Biochemist: The target is a C-type lectin domain-containing protein from Poeciliinae: MTNKNQREETEDVRKTVSEETCLKCEAGWEQHGGKCYSFNTVRSTWTESRHVCQHQGSDLVKIDSREEQMFLGVRLRALMEDGEDRFWIGLTDSELEGRFLWVDGSRLDKSLSFWGWHQPDNWSRGSLKAANCVRMGERGGSDDSWFDTSCDDPQKSICEQAAGTQSCV

The starting minibinder is: NEEDENDPDYREMRDRKQRKRRINKYRYLIANGKINEENIREILRGMSREELEFLLSAVEYMYFRERDPKKKAKIARLAELVREAL

Modelled complex:
């Protein structure tokens, strides 16, 4: 937190930044890059996690940029309690295996895909179920942190919604 | 639909996941003790070359991921036996 100096009192810059086009999130949500994020640490299935997000007026996160992937990666590492701890994102190929779609219906862009080592591997953690849902989290600091697993596996989750534009009060 | 079926990126991912499903069958059987040092030679006798390659892929992946030295040594032993059958 920087202390006051004369630059903070420059009216053009301060007024533009502080004049009330603040991106704002509800209490308990974290603002970054025009979006609001909620990090759910209660483990549930992909569908249950999505319902939780939707009841809060949001949806599971869609990763739209490398910058967003990097921000979330740092944030998730702070929330991971062990190396197996991962978070649902809004990406699945449940409708047609191999066709990954985000929760808004858009297709996965190959250039904005952040699969981890040898991922997707279609491994459902001790079952033969297809691994059609995508979770995120890598303790080692790699931005390539997506892993598929069964949509029925319990995982933490990330909700997102657009930040509101409000007065800064 | 037809646009998805003609998309090369979709077909590549579909084929990858289908191949991984076949390899994962063997990962599951090994992890649950259904394929083990005592029975693997008999199982290998009945396998085609294609299935031996899937089994080898499974065992090699499990070896690479295993951190417990005792379990890793057992997986290495399975890999040796599968390679001898190829």

Structural biologist: All structures and binding effects here are predicted, not measured.

Biochemist: Does binding get worse or better with p.Asp7Ser/p.Asn24Phe/p.Arg27Ala? Binder loop residue Asp7 pairs with target Arg107. On helix 2, Asn24 hydrogen-bonds to the backbone of target Asp121 and Asn122, Arg27 pairs with Asp121, and both touch Trp123.

Structural biologist: Worse, the prediction says. No reliable pose emerges; lost polar contacts may be responsible.

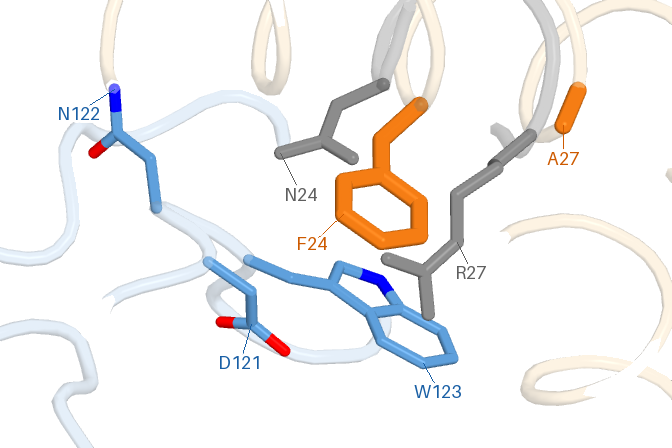
Mutations p.Asn24Phe/p.Arg27Ala near target Asp121 and Trp123, with old side chains gray, new ones orange and target residues blue. In every panel, a dashed line is a polar contact in that particular model; some don't hold up in repeat predictions, and the text doesn't count them.

Biochemist: Does p.Tyr10Phe/p.Asn24Leu weaken or strengthen association? Tyr10, on helix 2, rests against target Leu96, Gly98 and Arg99.

Structural biologist: It greatly weakens predicted association, leaving placement uncertain. Leucine, like phenylalanine, cannot make Asn24's side-chain hydrogen bonds, though Tyr10's hydroxyl could matter too.

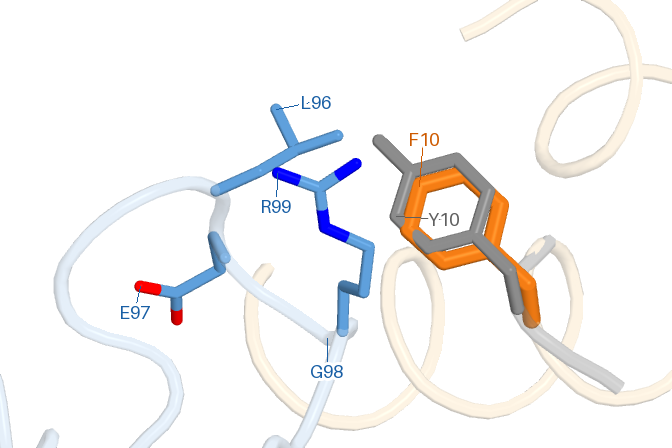
Mutation p.Tyr10Phe beside target Leu96 through Arg99.

Biochemist: Is p.Arg14Ile/p.Lys17Arg worthwhile? On helix 2, Arg14 grazes the target, while Lys17 pairs with target Asp93 and Glu97 and hydrogen-bonds to Asn122, Ala131 and Asn132.

Structural biologist: Probably not; predicted binding falls sharply, without a dependable pose. Arginine keeps the charge, but its broader tip may not fit lysine's site.

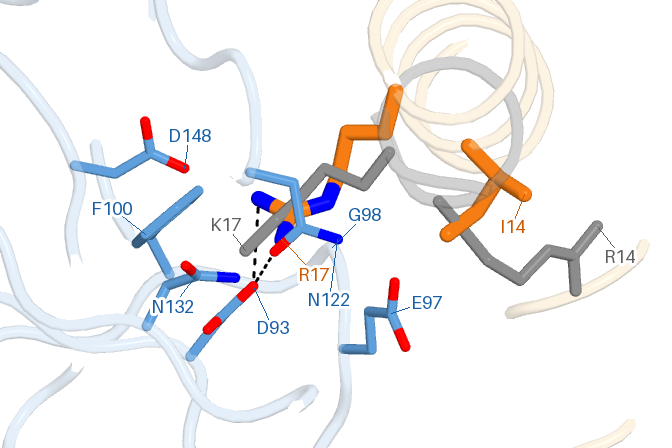
Mutations p.Arg14Ile/p.Lys17Arg near target Asp93, Glu97 and Asn132.

Biochemist: Worse or better with p.Arg21Tyr/p.Arg27Gly? These helix 2 arginines form salt bridges with target Glu97 and Asp121, respectively.

Structural biologist: Much worse, computationally, with no convincing pose. Both charges disappear, and glycine may loosen the helix.

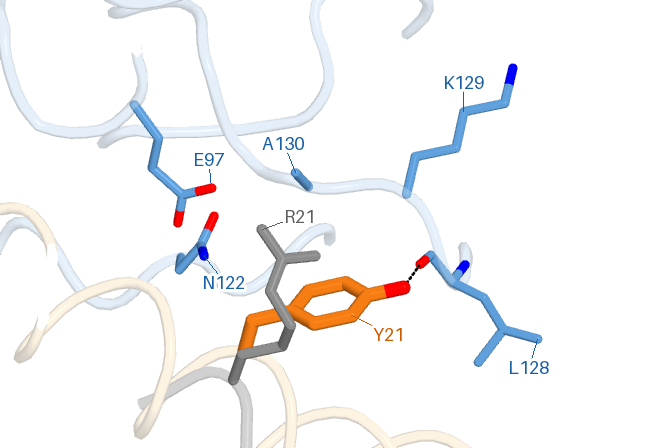
Mutation p.Arg21Tyr near target Glu97 and Ala130.

Biochemist: What does p.Asp4Asn/p.Arg21Leu do to association? Asp4, on helix 1, pairs with target Arg99 and Arg107.

Structural biologist: It weakens it greatly in the prediction, and the pose is unresolved. Losing Arg21's bridge to target Glu97 is a plausible cause, but is not isolated.

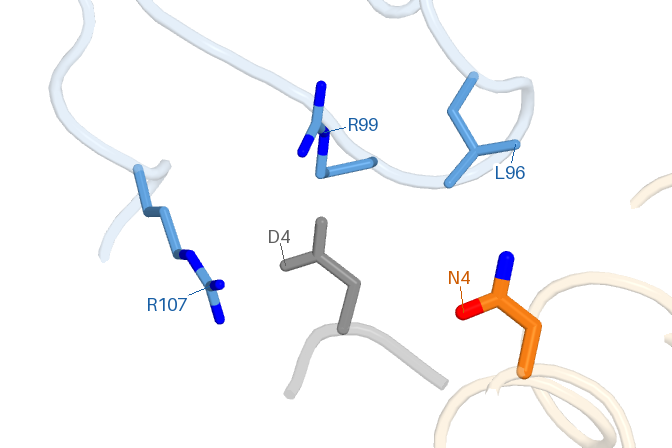
Mutation p.Asp4Asn, overlaid on the earlier pose, near target Arg99 and Arg107.

Biochemist: Is p.Asp9Gly/p.Arg27Glu worth making? Asp9, on helix 2, pairs with target Lys110.

Structural biologist: Probably not; a steep loss is predicted, with no trustworthy pose. Glycine cannot form that pair, and target Asp121 may repel the new glutamate.

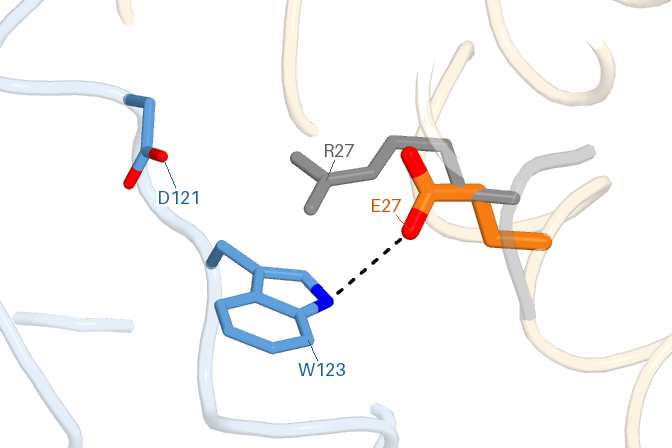
Mutation p.Arg27Glu beside target Asp121 and Trp123.

Biochemist: Does binding suffer or improve with p.Glu3Lys/p.Tyr61Phe? Glu3, on helix 1, has no stable contact; Tyr61, on helix 4, touches target His118 and hydrogen-bonds to Asp121.

Structural biologist: It is predicted to suffer badly, and placement is uncertain. The missing hydroxyl is my suspect, though the charge reversal could contribute.

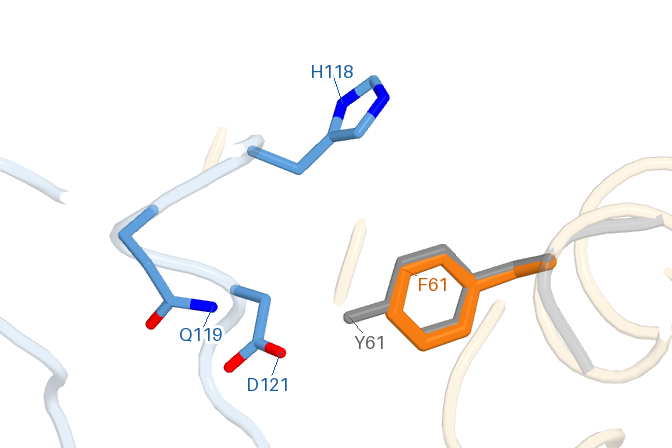
Mutation p.Tyr61Phe, overlaid on the earlier pose, near target His118 and Asp121.

Biochemist: Does p.Lys20Met/p.Phe64Tyr weaken or strengthen association? Lys20, on helix 2, lies against target Asp121, and Phe64, on helix 4, against Trp117.

Structural biologist: It strengthens predicted association, giving our new working design. Met20 still touches Asp121, while Tyr64 has no lasting contact. Binder Lys17 switches a salt bridge from target Glu97 to Asp148, and binder Ser57 hydrogen-bonds to target His118. Lys20 was packing without pairing its charge, so methionine may do that job at less cost.

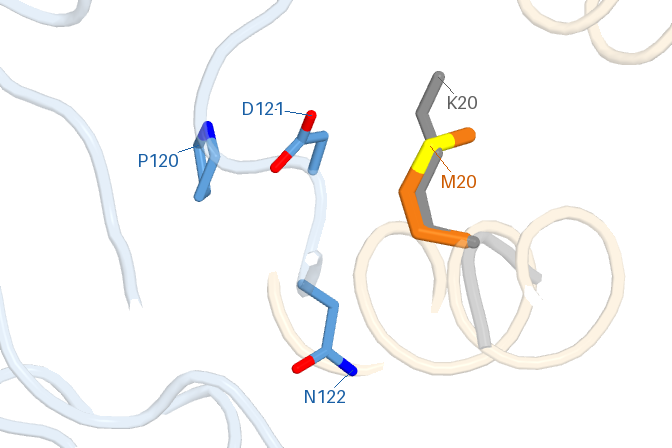
Mutation p.Lys20Met beside target Pro120, Asp121 and Asn122.

Biochemist: Is p.Met20Phe/p.Arg27Tyr worth adding? Both positions touch target Asp121, and Arg27 also meets Trp123.

Structural biologist: Not for binding; little change is expected, so the working design stays. Phe20 still packs against Asp121, and Tyr27 against Trp123 without the salt bridge. Packing may matter more than charge at both positions.

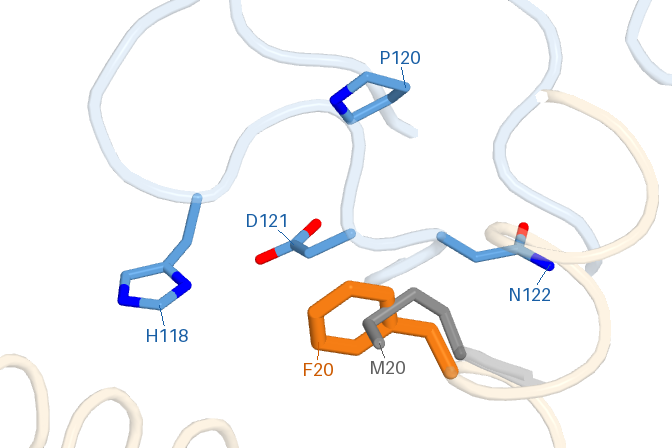
Mutation p.Met20Phe near target Pro120 and Asp121.

Biochemist: Worse or better with p.Asn24Tyr/p.Ser57Glu? Asn24 bonds to the target backbone, and Ser57, on helix 4, to target His118.

Structural biologist: Far worse, by prediction. Tyr24 touches target Asp121 and Trp123, and Glu57 touches His118, but the hydrogen bonds are gone. Bulk apparently cannot replace them.

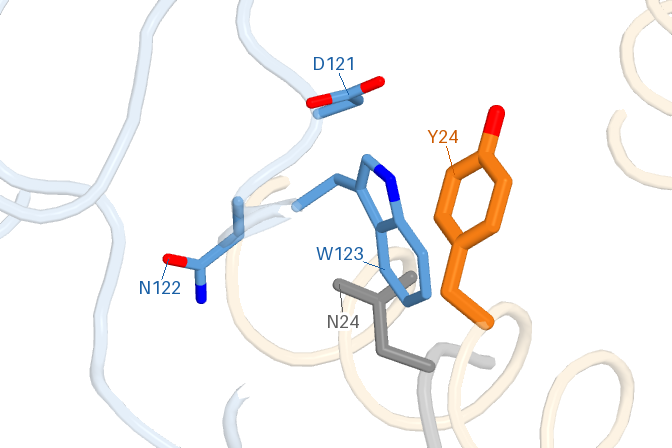
Mutation p.Asn24Tyr beside target Asp121, Asn122 and Trp123.

Biochemist: How does p.Met13Ala/p.Arg14Asn/p.Lys25Gln affect association? Along helix 2, Met13 nestles against target Gly98, Phe100 and Pro120; the others only brush the target.

Structural biologist: Modelled association weakens greatly, with no reliable pose. Alanine probably leaves that hydrophobic patch uncovered.

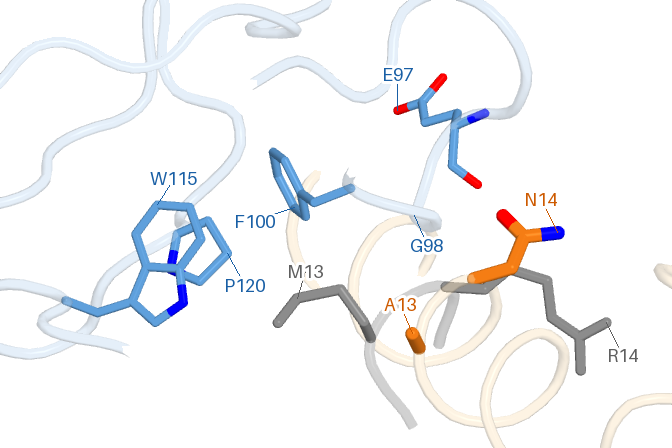
Mutations p.Met13Ala/p.Arg14Asn near target Gly98, Phe100 and Pro120.

Biochemist: Is p.Asp4Ala/p.Asn24Gln/p.Leu44Ala worthwhile? Asp4 pairs with target Arg99 and Arg107, Asn24 holds the target backbone, and Leu44, on helix 3, has no regular contact.

Structural biologist: Probably, yes. A gain is predicted, and this becomes the working design. Gln24 keeps a hydrogen bond to target Asp121's backbone and touches Trp123, suggesting an amide suits this spot. Binder Tyr61 regains contact with target His118 and Asp121. Ala4 only skims the target and Arg27 loses its salt bridge, so those pairings seem dispensable. No single mutation can take the credit.

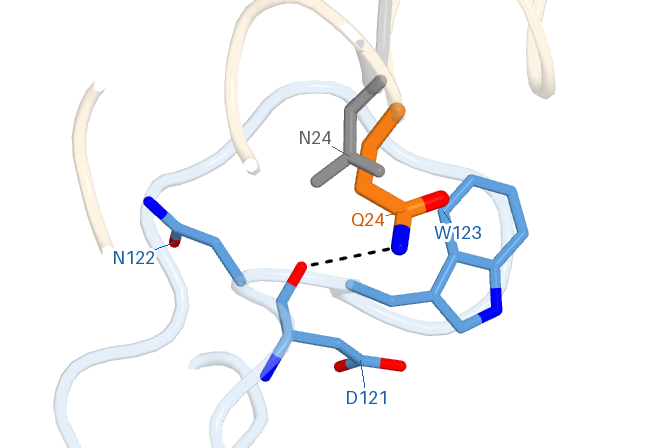
Mutation p.Asn24Gln beside target Asp121, Asn122 and Trp123.

Biochemist: Does binding worsen or improve with p.Lys17Phe/p.Arg27Glu? Lys17 now pairs with target Asp93 and Asp148, and Arg27 leans on Trp123.

Structural biologist: It worsens sharply in the model. Phe17 packs against target Phe100 and its neighbours but makes no salt bridges or hydrogen bonds, and Glu27 scarcely reaches Trp123. The acidic site probably needs lysine's charge.

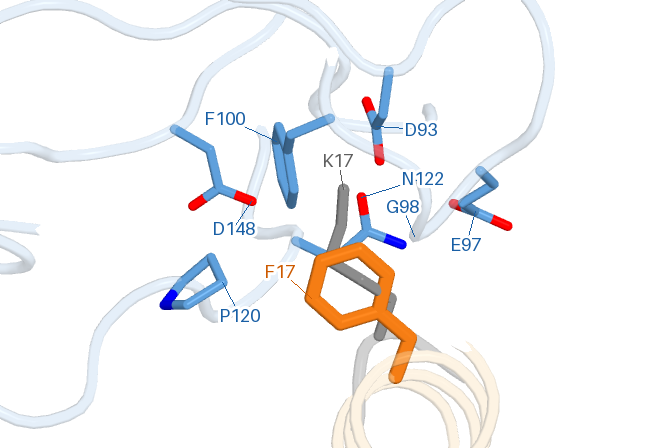
Mutation p.Lys17Phe among target Asp93, Phe100 and Asp148.

Biochemist: Does p.Arg16Tyr/p.Met20Ile/p.Tyr28Phe weaken or strengthen association? On helix 2, Arg16 hydrogen-bonds to the backbone of target His118 and Pro120, Met20 touches Asp121, and Tyr28 covers Trp123 and Gly126 through Leu128.

Structural biologist: It greatly weakens predicted association, and no pose is convincing. Losing Arg16's bonds may explain it, though the other mutations could contribute.

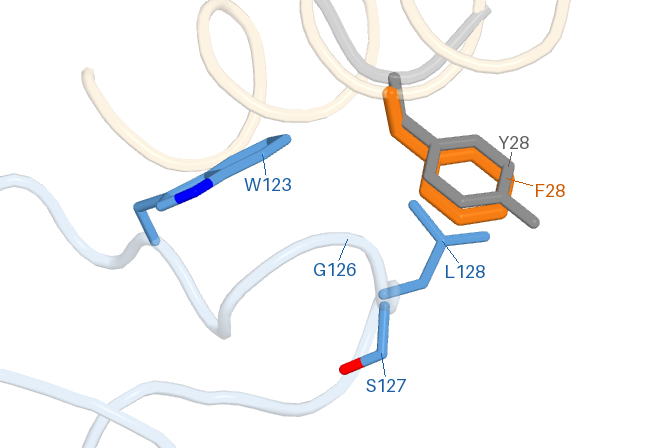
Mutation p.Tyr28Phe near target Trp123 and Gly126 through Leu128.

Biochemist: Is p.Arg14Leu/p.Arg16Glu worth trying? Arg14 grazes target Glu97 and Gly98, while Arg16 grips the target backbone.

Structural biologist: Probably not; predicted binding drops steeply. Leu14 packs against Glu97, but Glu16 makes no stable contact, and binder Lys17 trades target Asp148 for Glu97. Glutamate cannot donate hydrogen bonds to backbone carbonyls, which likely matters here.

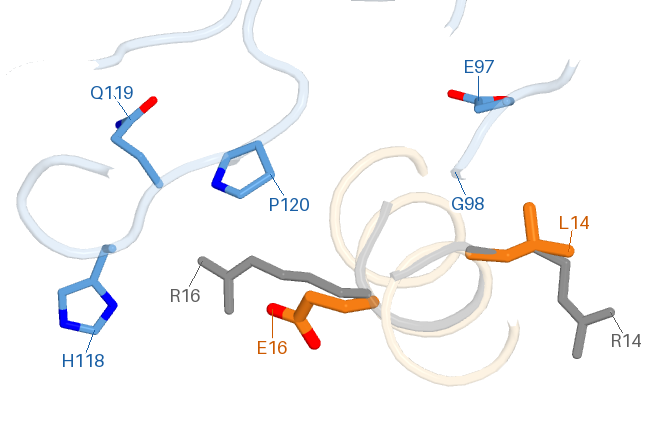
Mutations p.Arg14Leu/p.Arg16Glu near target Glu97, His118 and Pro120.

Biochemist: Worse or better with p.Lys17Phe/p.Arg21Glu? Lys17 binds target Asp93 and Asp148; Arg21 pairs with Glu97 and touches Ala130.

Structural biologist: Much worse, according to the prediction, with placement unresolved. Removing two positive charges and adding a negative one probably suits this acidic surface poorly.

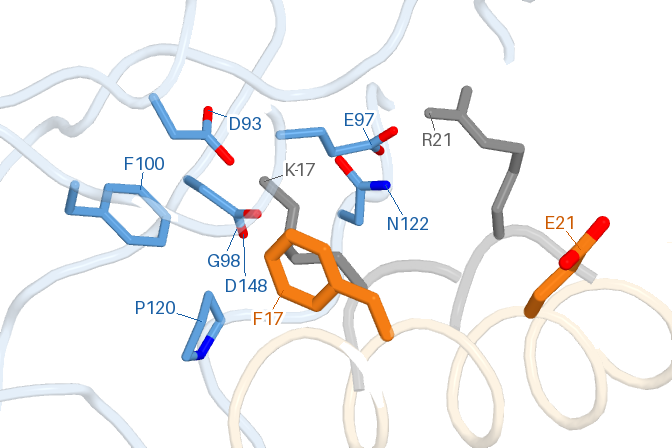
Mutations p.Lys17Phe/p.Arg21Glu near target Asp93, Glu97 and Asp148.

Biochemist: Does p.Ala31Val/p.Arg65Leu weaken or strengthen association? Ala31, on helix 2, has no steady contact, and Arg65, on helix 4, brushes target Trp117.

Structural biologist: It strengthens predicted association, so both are carried forward. Neither new residue holds the target, although binder Gln24 gains a hydrogen bond to target Asp121 and binder Tyr61 now packs against that aspartate. The effect may be indirect; the contacts don't explain how.

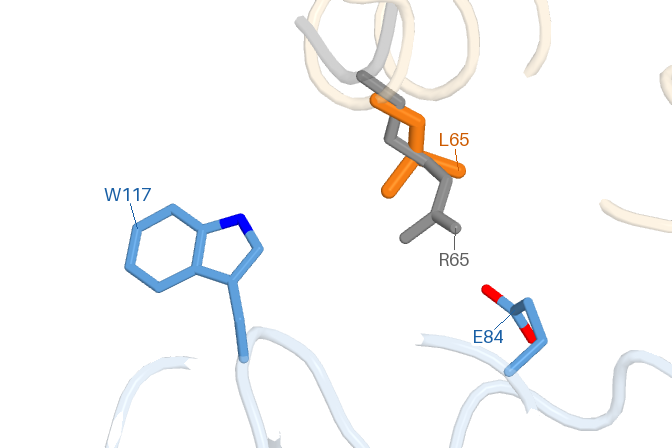
Mutation p.Arg65Leu with target Glu84 and Trp117.

Biochemist: Which design is best overall?

Structural biologist: That one, carrying p.Asp4Ala/p.Lys20Met/p.Asn24Gln/p.Ala31Val/p.Leu44Ala/p.Phe64Tyr/p.Arg65Leu. It is predicted to bind far better than the start, with a confidently modelled interface: NEEAENDPDYREMRDRKQRMRRIQKYRYLIVNGKINEENIREIARGMSREELEFLLSAVEYMYYLERDPKKKAKIARLAELVREAL

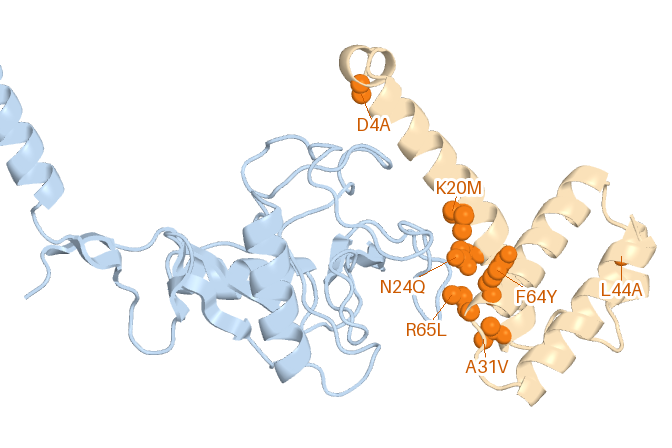
The final complex, with target pale blue, binder pale orange and side chains that differ from the start as orange spheres.

Biochemist: What does this target want from a binder?

Structural biologist: The predictions favor binder helix 2 lying along the target's loops. It needs lysine at 17 for target Asp93 and Asp148, arginine at 21 for Glu97, and arginine at 16 for the backbone of His118 and Pro120. Binder Tyr10, Met13 and Tyr28 supply packing, while binder Asp7, Asp9 and Glu12 meet target Arg107 and Lys110.

Around target Asp121 and Trp123, the predictions favor methionine or phenylalanine at binder position 20, an amide at 24, arginine or tyrosine at 27, and Tyr61 with its hydroxyl. They argue against acids at 16, 21 or 27, replacing Lys17, shrinking Met13, and hydrophobic or aromatic residues at 24. Since every variant combines mutations, each preference remains an inference.